The target is a bacterial histidine kinase.

Target sequence: MPATGTRKRLADLGAVASGLAHEIRNPLNALYINSQILEEMLAALPEEATDRKEELLSLARANMRVTQRLNDILSEFLRFARPTAMELVVADLNRVVADTLRFLEVDFARRGIELVAAFHPDPLPLFADEKQLRQALLNVLLNAEEALDKEKKVIKVTTGSERGQPFVRVTDNGRGIPRADRKQIFHLFFSTRKNGTGLGLPIVRKIVREHGGKIGIRSREGRGTTVTIFLPPEEQSKARMRERASGRPLPEKVR

Starting minibinder: MRLRIVNDDGDEYDEDFDDDDPLFRDLLRFYDDDGDGDFDENEWVAWEDDDGNTYLAWRDPDAR

All structures and effects on binding described here are computed, and none has been tested by experiment.

What happens if the binder takes Y31D, N42Q, W44E and W58D? Its Tyr31 meets target Arg218, Asn42 grazes target Arg220, and Trp58 rests on target Arg182 and Lys183. Trp44 lies among target Ile177, Ile185 and Ile217.

Prediction: The changes are expected to hurt badly, so the starting design remains the current lead. No reliable bound arrangement emerges. Replacing three aromatic side chains with acids probably removes too much nonpolar contact, even against this positively charged surface.

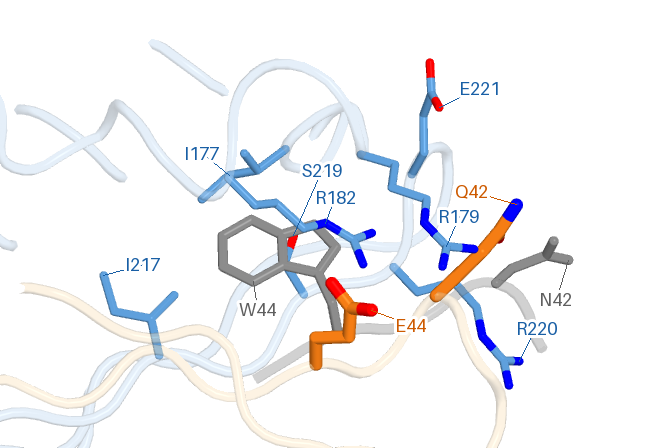
W44E and N42Q near target Ile177, Ile217 and Arg220, with old side chains gray, new ones orange and target residues blue. Here and below, any dashes link polar atoms that lie close in one sampled model; the discussion ignores those that don't recur across predictions.

How does a variant with D33F, N42D, E43D and D49S fare? Binder Asp33 forms a salt bridge with target Arg218 and a hydrogen bond with target Thr226. Glu43 pairs with target Arg218 and Arg220, while Asn42 and Asp49 make only glancing contact.

Prediction: The set is predicted to be advantageous and becomes the current lead. Phe33 lies against target Arg169, Arg218 and Thr226, and Asp43 keeps the salt bridges. Arginine offers a flat face that can suit an aromatic ring, although no change is isolated here.

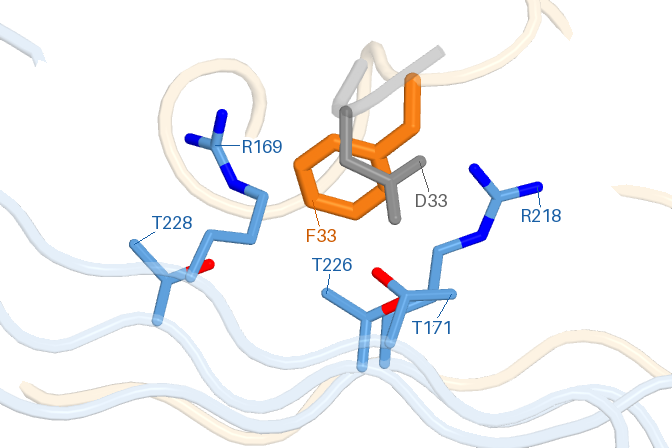
D33F beside target Arg169, Arg218 and Thr226.

What about adding D8E, D14V, R25Q and A46L? Binder Asp8 skims target Phe186, Asp14 has no lasting contact, and Arg25 sits near the like charge of target Arg163. Ala46, on the binder's third strand, touches target Phe186.

Prediction: These changes are expected to help, and all are carried forward. Leu46 also reaches target Phe189, Glu8 meets target Phe190, and Gln25 removes the like-charge pairing. Fuller cover of the aromatic patch and less repulsion may both contribute.

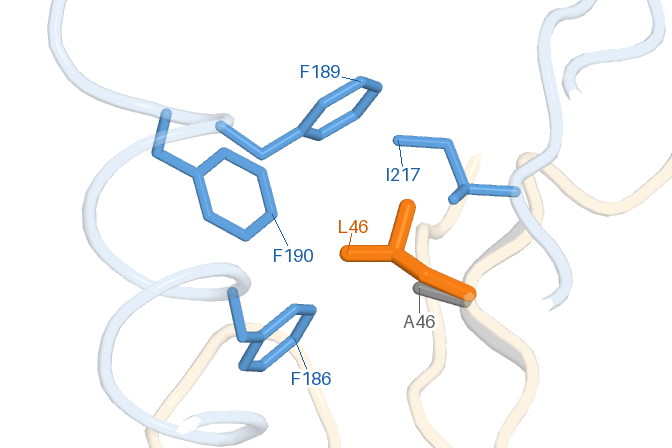
A46L beside target Phe186, Phe189 and Phe190.

Suppose the changes are D26Q, D43E, V45S and W47Q: what follows? Binder Asp26 pairs with target Lys214, and Asp43 with target Arg218 and Arg220. Val45 and Trp47, on the third strand, hardly reach the target.

Prediction: The variant is predicted to be severely damaging and is dropped. It has no dependable placement on the target. Val45 and Trp47 may support the binder's fold, holding that strand ready to pair with the target's backbone.

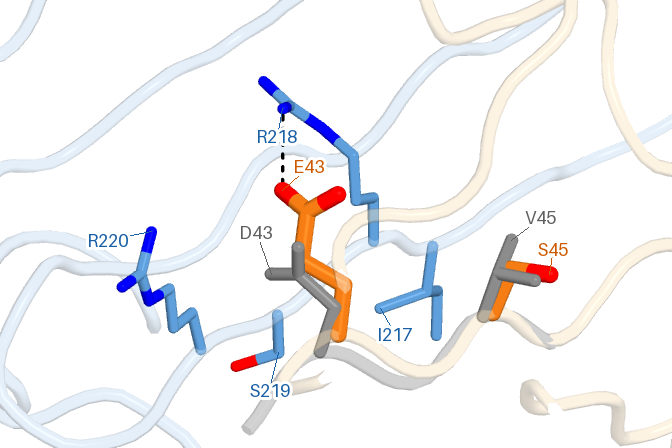
D43E and V45S near target Ile217, Arg218 and Arg220.

What do E8Q, Q25K, Y55R and L56K do? Binder Glu8 touches target Phe190, and Leu56 lies against target Arg182, Lys183 and Phe186. Gln25 and Tyr55 make marginal contact.

Prediction: They are expected to hurt greatly, and the current lead stands. Lys56 only brushes the target, and the other new residues have no stable contact. Added positive charge facing a basic surface, along with lost nonpolar contact, is a likely cause.

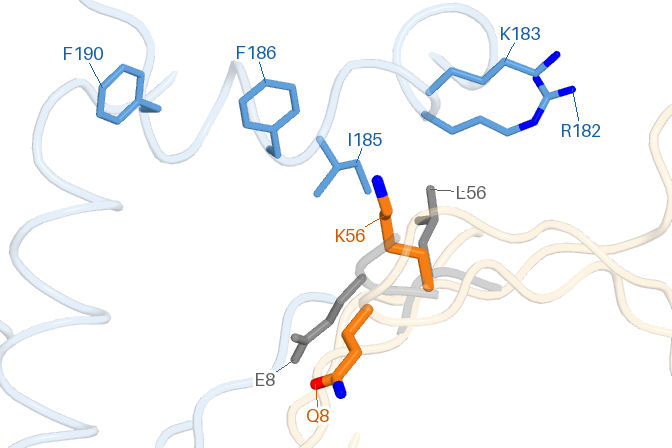
L56K and E8Q near target Lys183, Phe186 and Phe190.

Where do F30L, F33L, D40G and Y55Q take the design? Binder Phe30 spreads over target Lys214, Ile215, Gly216, Thr228 and Phe230. Phe33 meets target Arg169 and Thr226, Asp40 pairs with target Arg223, and Tyr55 grazes target Phe186.

Prediction: This combination is predicted to be damaging and is set aside. Leu30 retains only target Phe230, while Leu33 and Gly40 lose contact. Leucine may be too small to cover the surfaces the rings span.

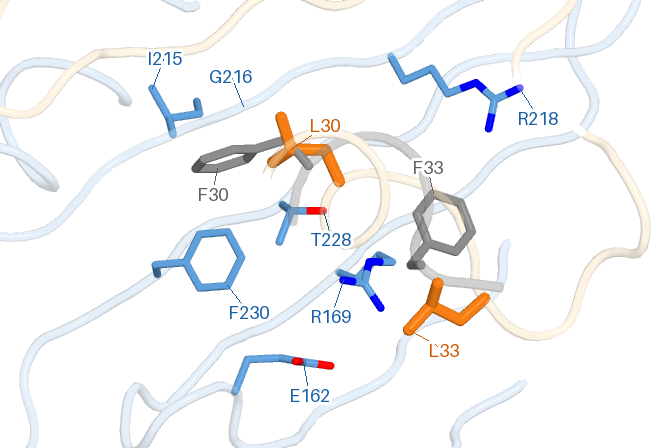
F30L and F33L near target Arg169, Ile215 and Phe230.

How about D40F, D42Y, D50K and W58E? Binder Asp40 and Asp50 pair with target Arg223 and Lys214, respectively. Asp42 skims target Arg220, and Trp58 leans on target Arg182.

Prediction: The changes are expected to hurt and are not kept. Glu58 gains salt bridges to target Arg179 and Arg182, but those from binder positions 40 and 50 vanish. The new pairs perhaps fail to offset those losses and the lysine now near target Lys214.

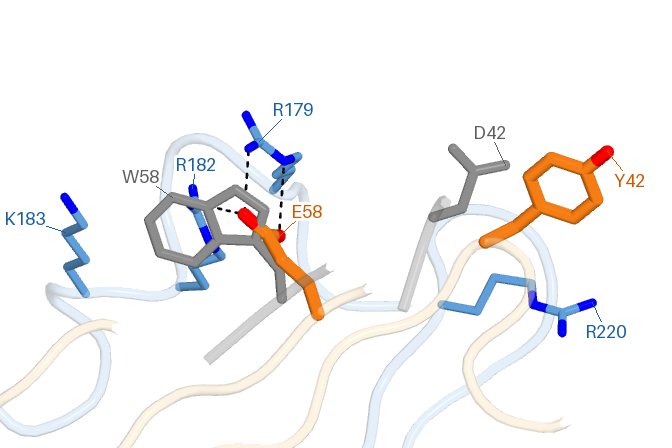
W58E and D42Y near target Arg179, Arg182 and Arg220.

What comes of F33P, D43A, W44I and T54S? Binder Phe33 touches target Arg169 and Thr226, Asp43 pairs with target Arg218 and Arg220, and Thr54 meets target Phe189 and Phe190. Trp44 hydrogen-bonds to the backbone of target Ile177.

Prediction: The set is predicted to be tolerated, with no clear gain, so the current lead stays. Ala43 loses the salt bridges. Ile44 loses the hydrogen bond but still touches target Ile177 and Arg182, and Ser54 meets target Phe186 and Phe190. New contact between binder Leu46 and target Ile217 may compensate.

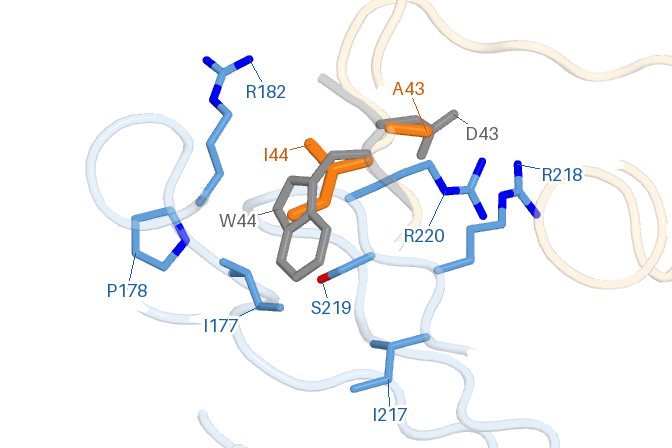
W44I and D43A near target Ile177, Arg182 and Arg220.

And L28R with E41P? Binder Leu28 has no persistent target contact, while Glu41, in a loop, makes a backbone hydrogen bond with target Arg179.

Prediction: The pair is expected to help, and this variant becomes the current lead. Neither new residue holds a target contact, so there is no direct explanation. Proline may stiffen the loop, where binder Phe33 and Asp43 now settle against target Arg218, and Asp40 against target Arg220.

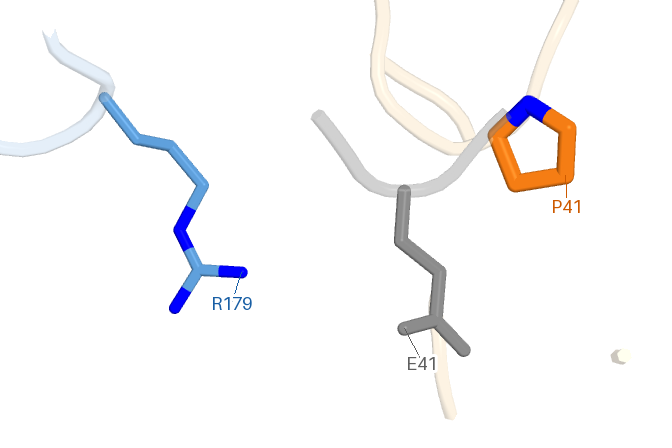
E41P near target Arg179.

What is the effect of V6Y and E12D? Binder Val6 touches target Phe186, and Glu12 forms a salt bridge with target Lys183.

Prediction: Together they are predicted to be damaging and are discarded. Asp12 keeps the salt bridge, but Tyr6 shifts to target Lys183, and binder Thr54 and Leu56 also leave target Phe186. Uncovering that ring is a plausible cost.

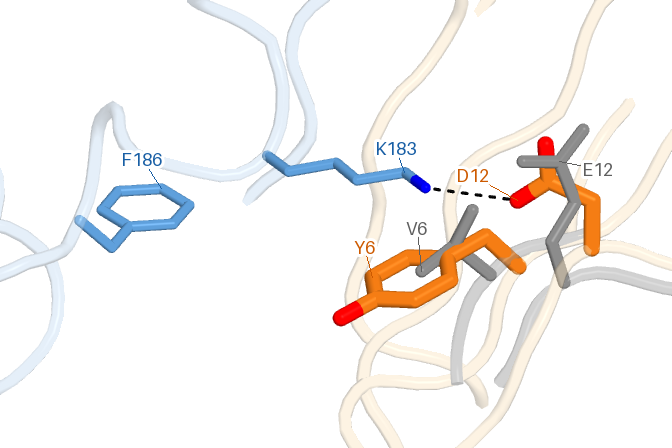
V6Y and E12D beside target Lys183 and Phe186.

How do D26E, F33P, L46Y and T54Q compare? Binder Asp26 pairs with target Lys214, and Phe33 covers target Arg169, Arg218 and Thr226. Leu46 and Thr54 share the hydrophobic patch around target Phe186.

Prediction: This variant is expected to hurt binding, leaving the current lead in place. Glu26 loses contact, and Pro33 keeps only target Arg169. Tyr46 and Gln54 hydrogen-bond to target Arg205, which loses its salt bridge with binder Glu48. The new polar bonds seem a poor trade for the lost salt bridges and hydrophobic cover.

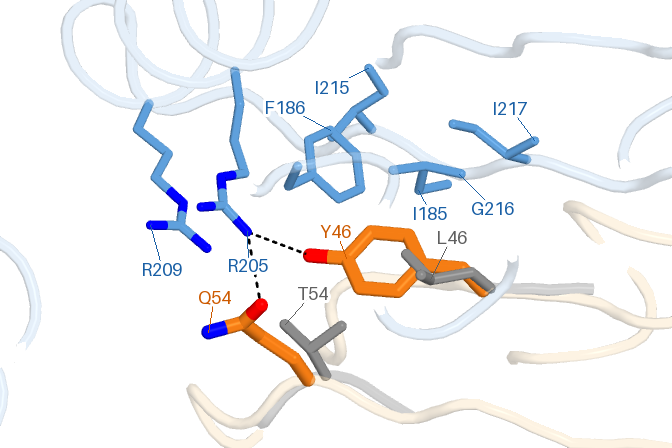
L46Y and T54Q near target Phe186, Arg205 and Arg209.

What if the changes are F33P, D42N, D43E and W44F? Binder Phe33 and Asp43 contact target Arg218, Asp42 and Asp43 contact target Arg220, and Trp44 spans target Ile177 and Ile217.

Prediction: They are predicted to be damaging, and none is retained. Pro33 scarcely engages the target, Asn42 bonds to target Arg179, and Glu43 pairs with target Arg218. Phe44 loses contact with target Ile217 and the hydrogen bond to target Ile177. Similar losses are tolerated in the Ile44 variant, so the contacts leave this result unexplained.

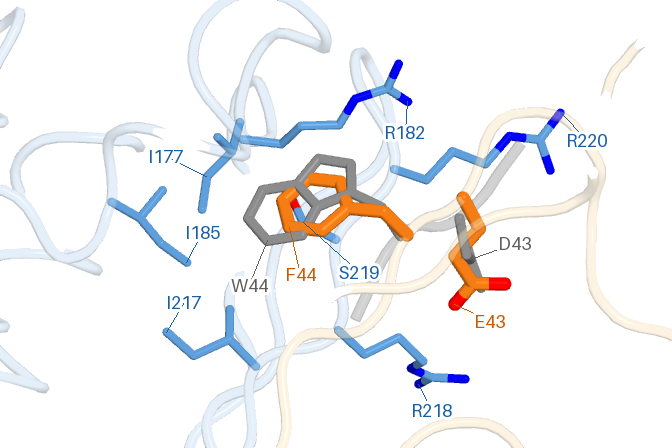
W44F and D43E near target Ile177, Ile217 and Arg218.

What should F30Y and D43A do? Binder Phe30 lies on target Ile215, Gly216, Thr228 and Phe230, and Asp43 pairs with target Arg220.

Prediction: The pair is predicted to be tolerated, about level with the current lead, which stays. Tyr30 covers the same surface. Binder Asp42 takes over the salt bridge, which may explain why the neighboring acid can be spared.

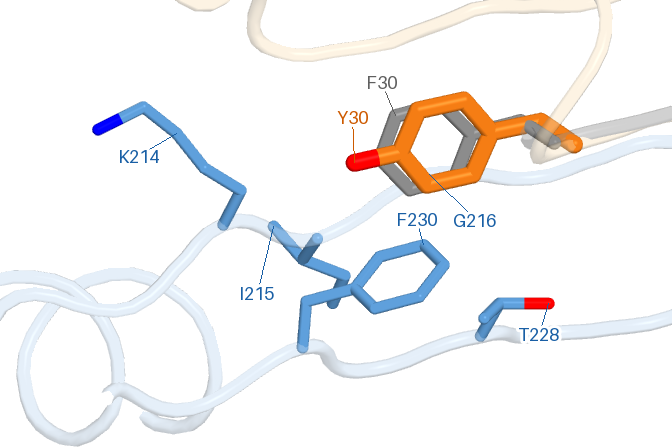
F30Y beside target Ile215, Gly216, Thr228 and Phe230.

How does the binder respond to L46A and W58Y? Its Leu46 touches target Ile185, Phe186 and Phe189, and Trp58 rests on target Arg182.

Prediction: These changes are expected to hurt and are left behind. Ala46 keeps only its backbone bond to target Ile217, and Tyr58 makes faint contact. This fits the earlier gain with A46L, though neither variant isolates that position.

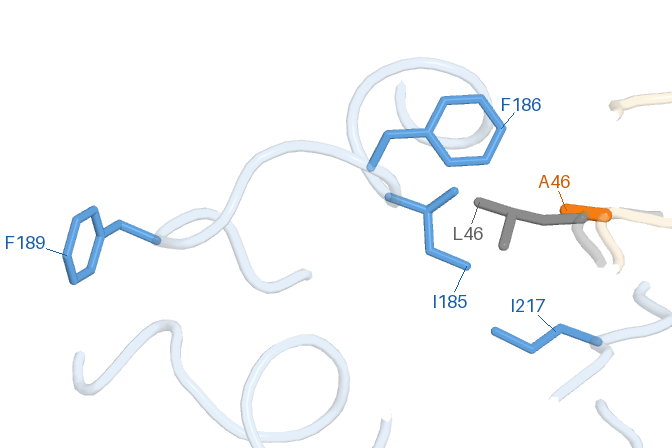
L46A beside target Ile185, Phe186 and Phe189.

What results from Q25Y, F33E, D42L and W44M? Binder Gln25 has a backbone bond with target Arg163, Phe33 covers target Arg169, Arg218 and Thr226, and Asp42 meets target Arg220. Trp44 reaches target Ile177 and Ile217.

Prediction: The set is predicted to be damaging, so the current lead holds. Glu33 forms salt bridges with target Arg169 and Arg218, and Leu42 makes a backbone bond with target Arg179, but Met44 misses target Ile217. Added charge pairing may not repay the combined loss of aromatic contact.

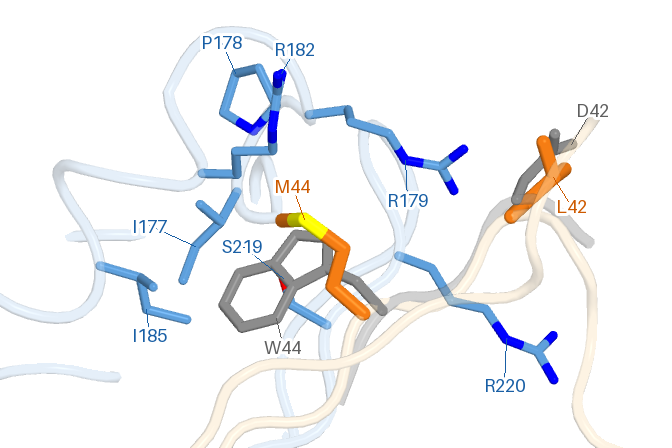
W44M and D42L near target Ile177, Arg179 and Arg220.

What about Y13W, Q25R, F33D and D43E? Binder Tyr13 has no regular target contact, Gln25 bonds with target Arg163, Phe33 lies across target Arg169, Arg218 and Thr226, and Asp43 pairs with target Arg220.

Prediction: The changes are expected to hurt and are not adopted. Asp33 retains only target Arg169, Glu43 pairs with target Arg218, and Arg25 returns positive charge near target Arg163. Reduced cover and renewed repulsion could both matter.

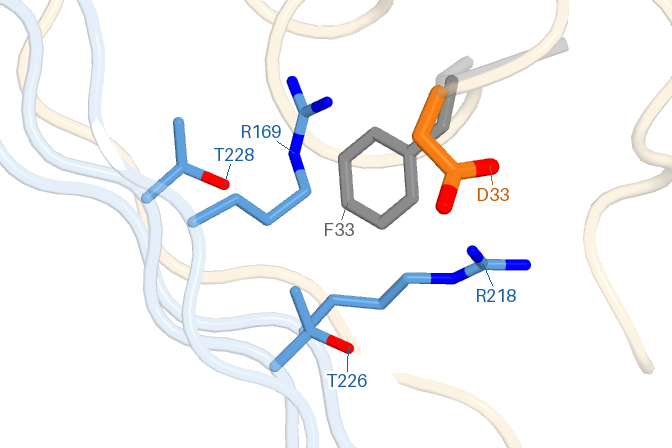
F33D beside target Arg169, Arg218 and Thr226.

The best design overall is the variant that adds L28R and E41P to D8E, D14V, R25Q, D33F, N42D, E43D, A46L and D49S. It is predicted to bind far better than the start, with a confidently modeled interface.

Final sequence: MRLRIVNEDGDEYVEDFDDDDPLFQDLRRFYDFDGDGDFDPDDWVLWESDDGNTYLAWRDPDAR

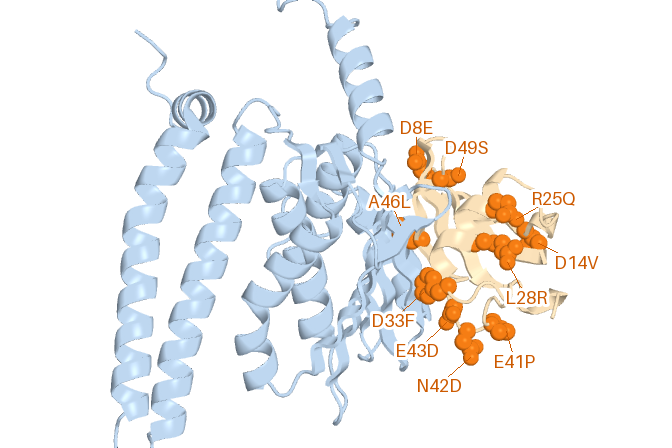
The final complex, with the target pale blue, the binder pale orange and side chains that differ from the start as orange spheres.

What, then, does this target want? The predictions favor a binder strand whose positions 44, 46 and 48 pair with the backbone of target Ser219, Ile217 and Ile215. Along it they favor tryptophan at 44, though isoleucine is tolerated in one combination, and leucine at 46. Binder Glu48, never varied, supplies salt bridges to target Arg205 and Arg209.

On one side, the favored binders cover target Phe186 and its neighbors with Val6, Leu46, Thr54 and Leu56, and set Trp58 against target Arg182. On the other, they place phenylalanine or tyrosine at 30 and, less strictly, phenylalanine at 33. Acids at binder positions 26 and 50 face target Lys214, and a loop acid meets target Arg220, with some freedom in its position.

The predictions disfavor combinations that add positive charge facing the target's basic residues, uncover its Phe186, or swap interface aromatics for acids. They also suggest caution with binder Val45 and Trp47, whose light contact with the target may hide a structural role.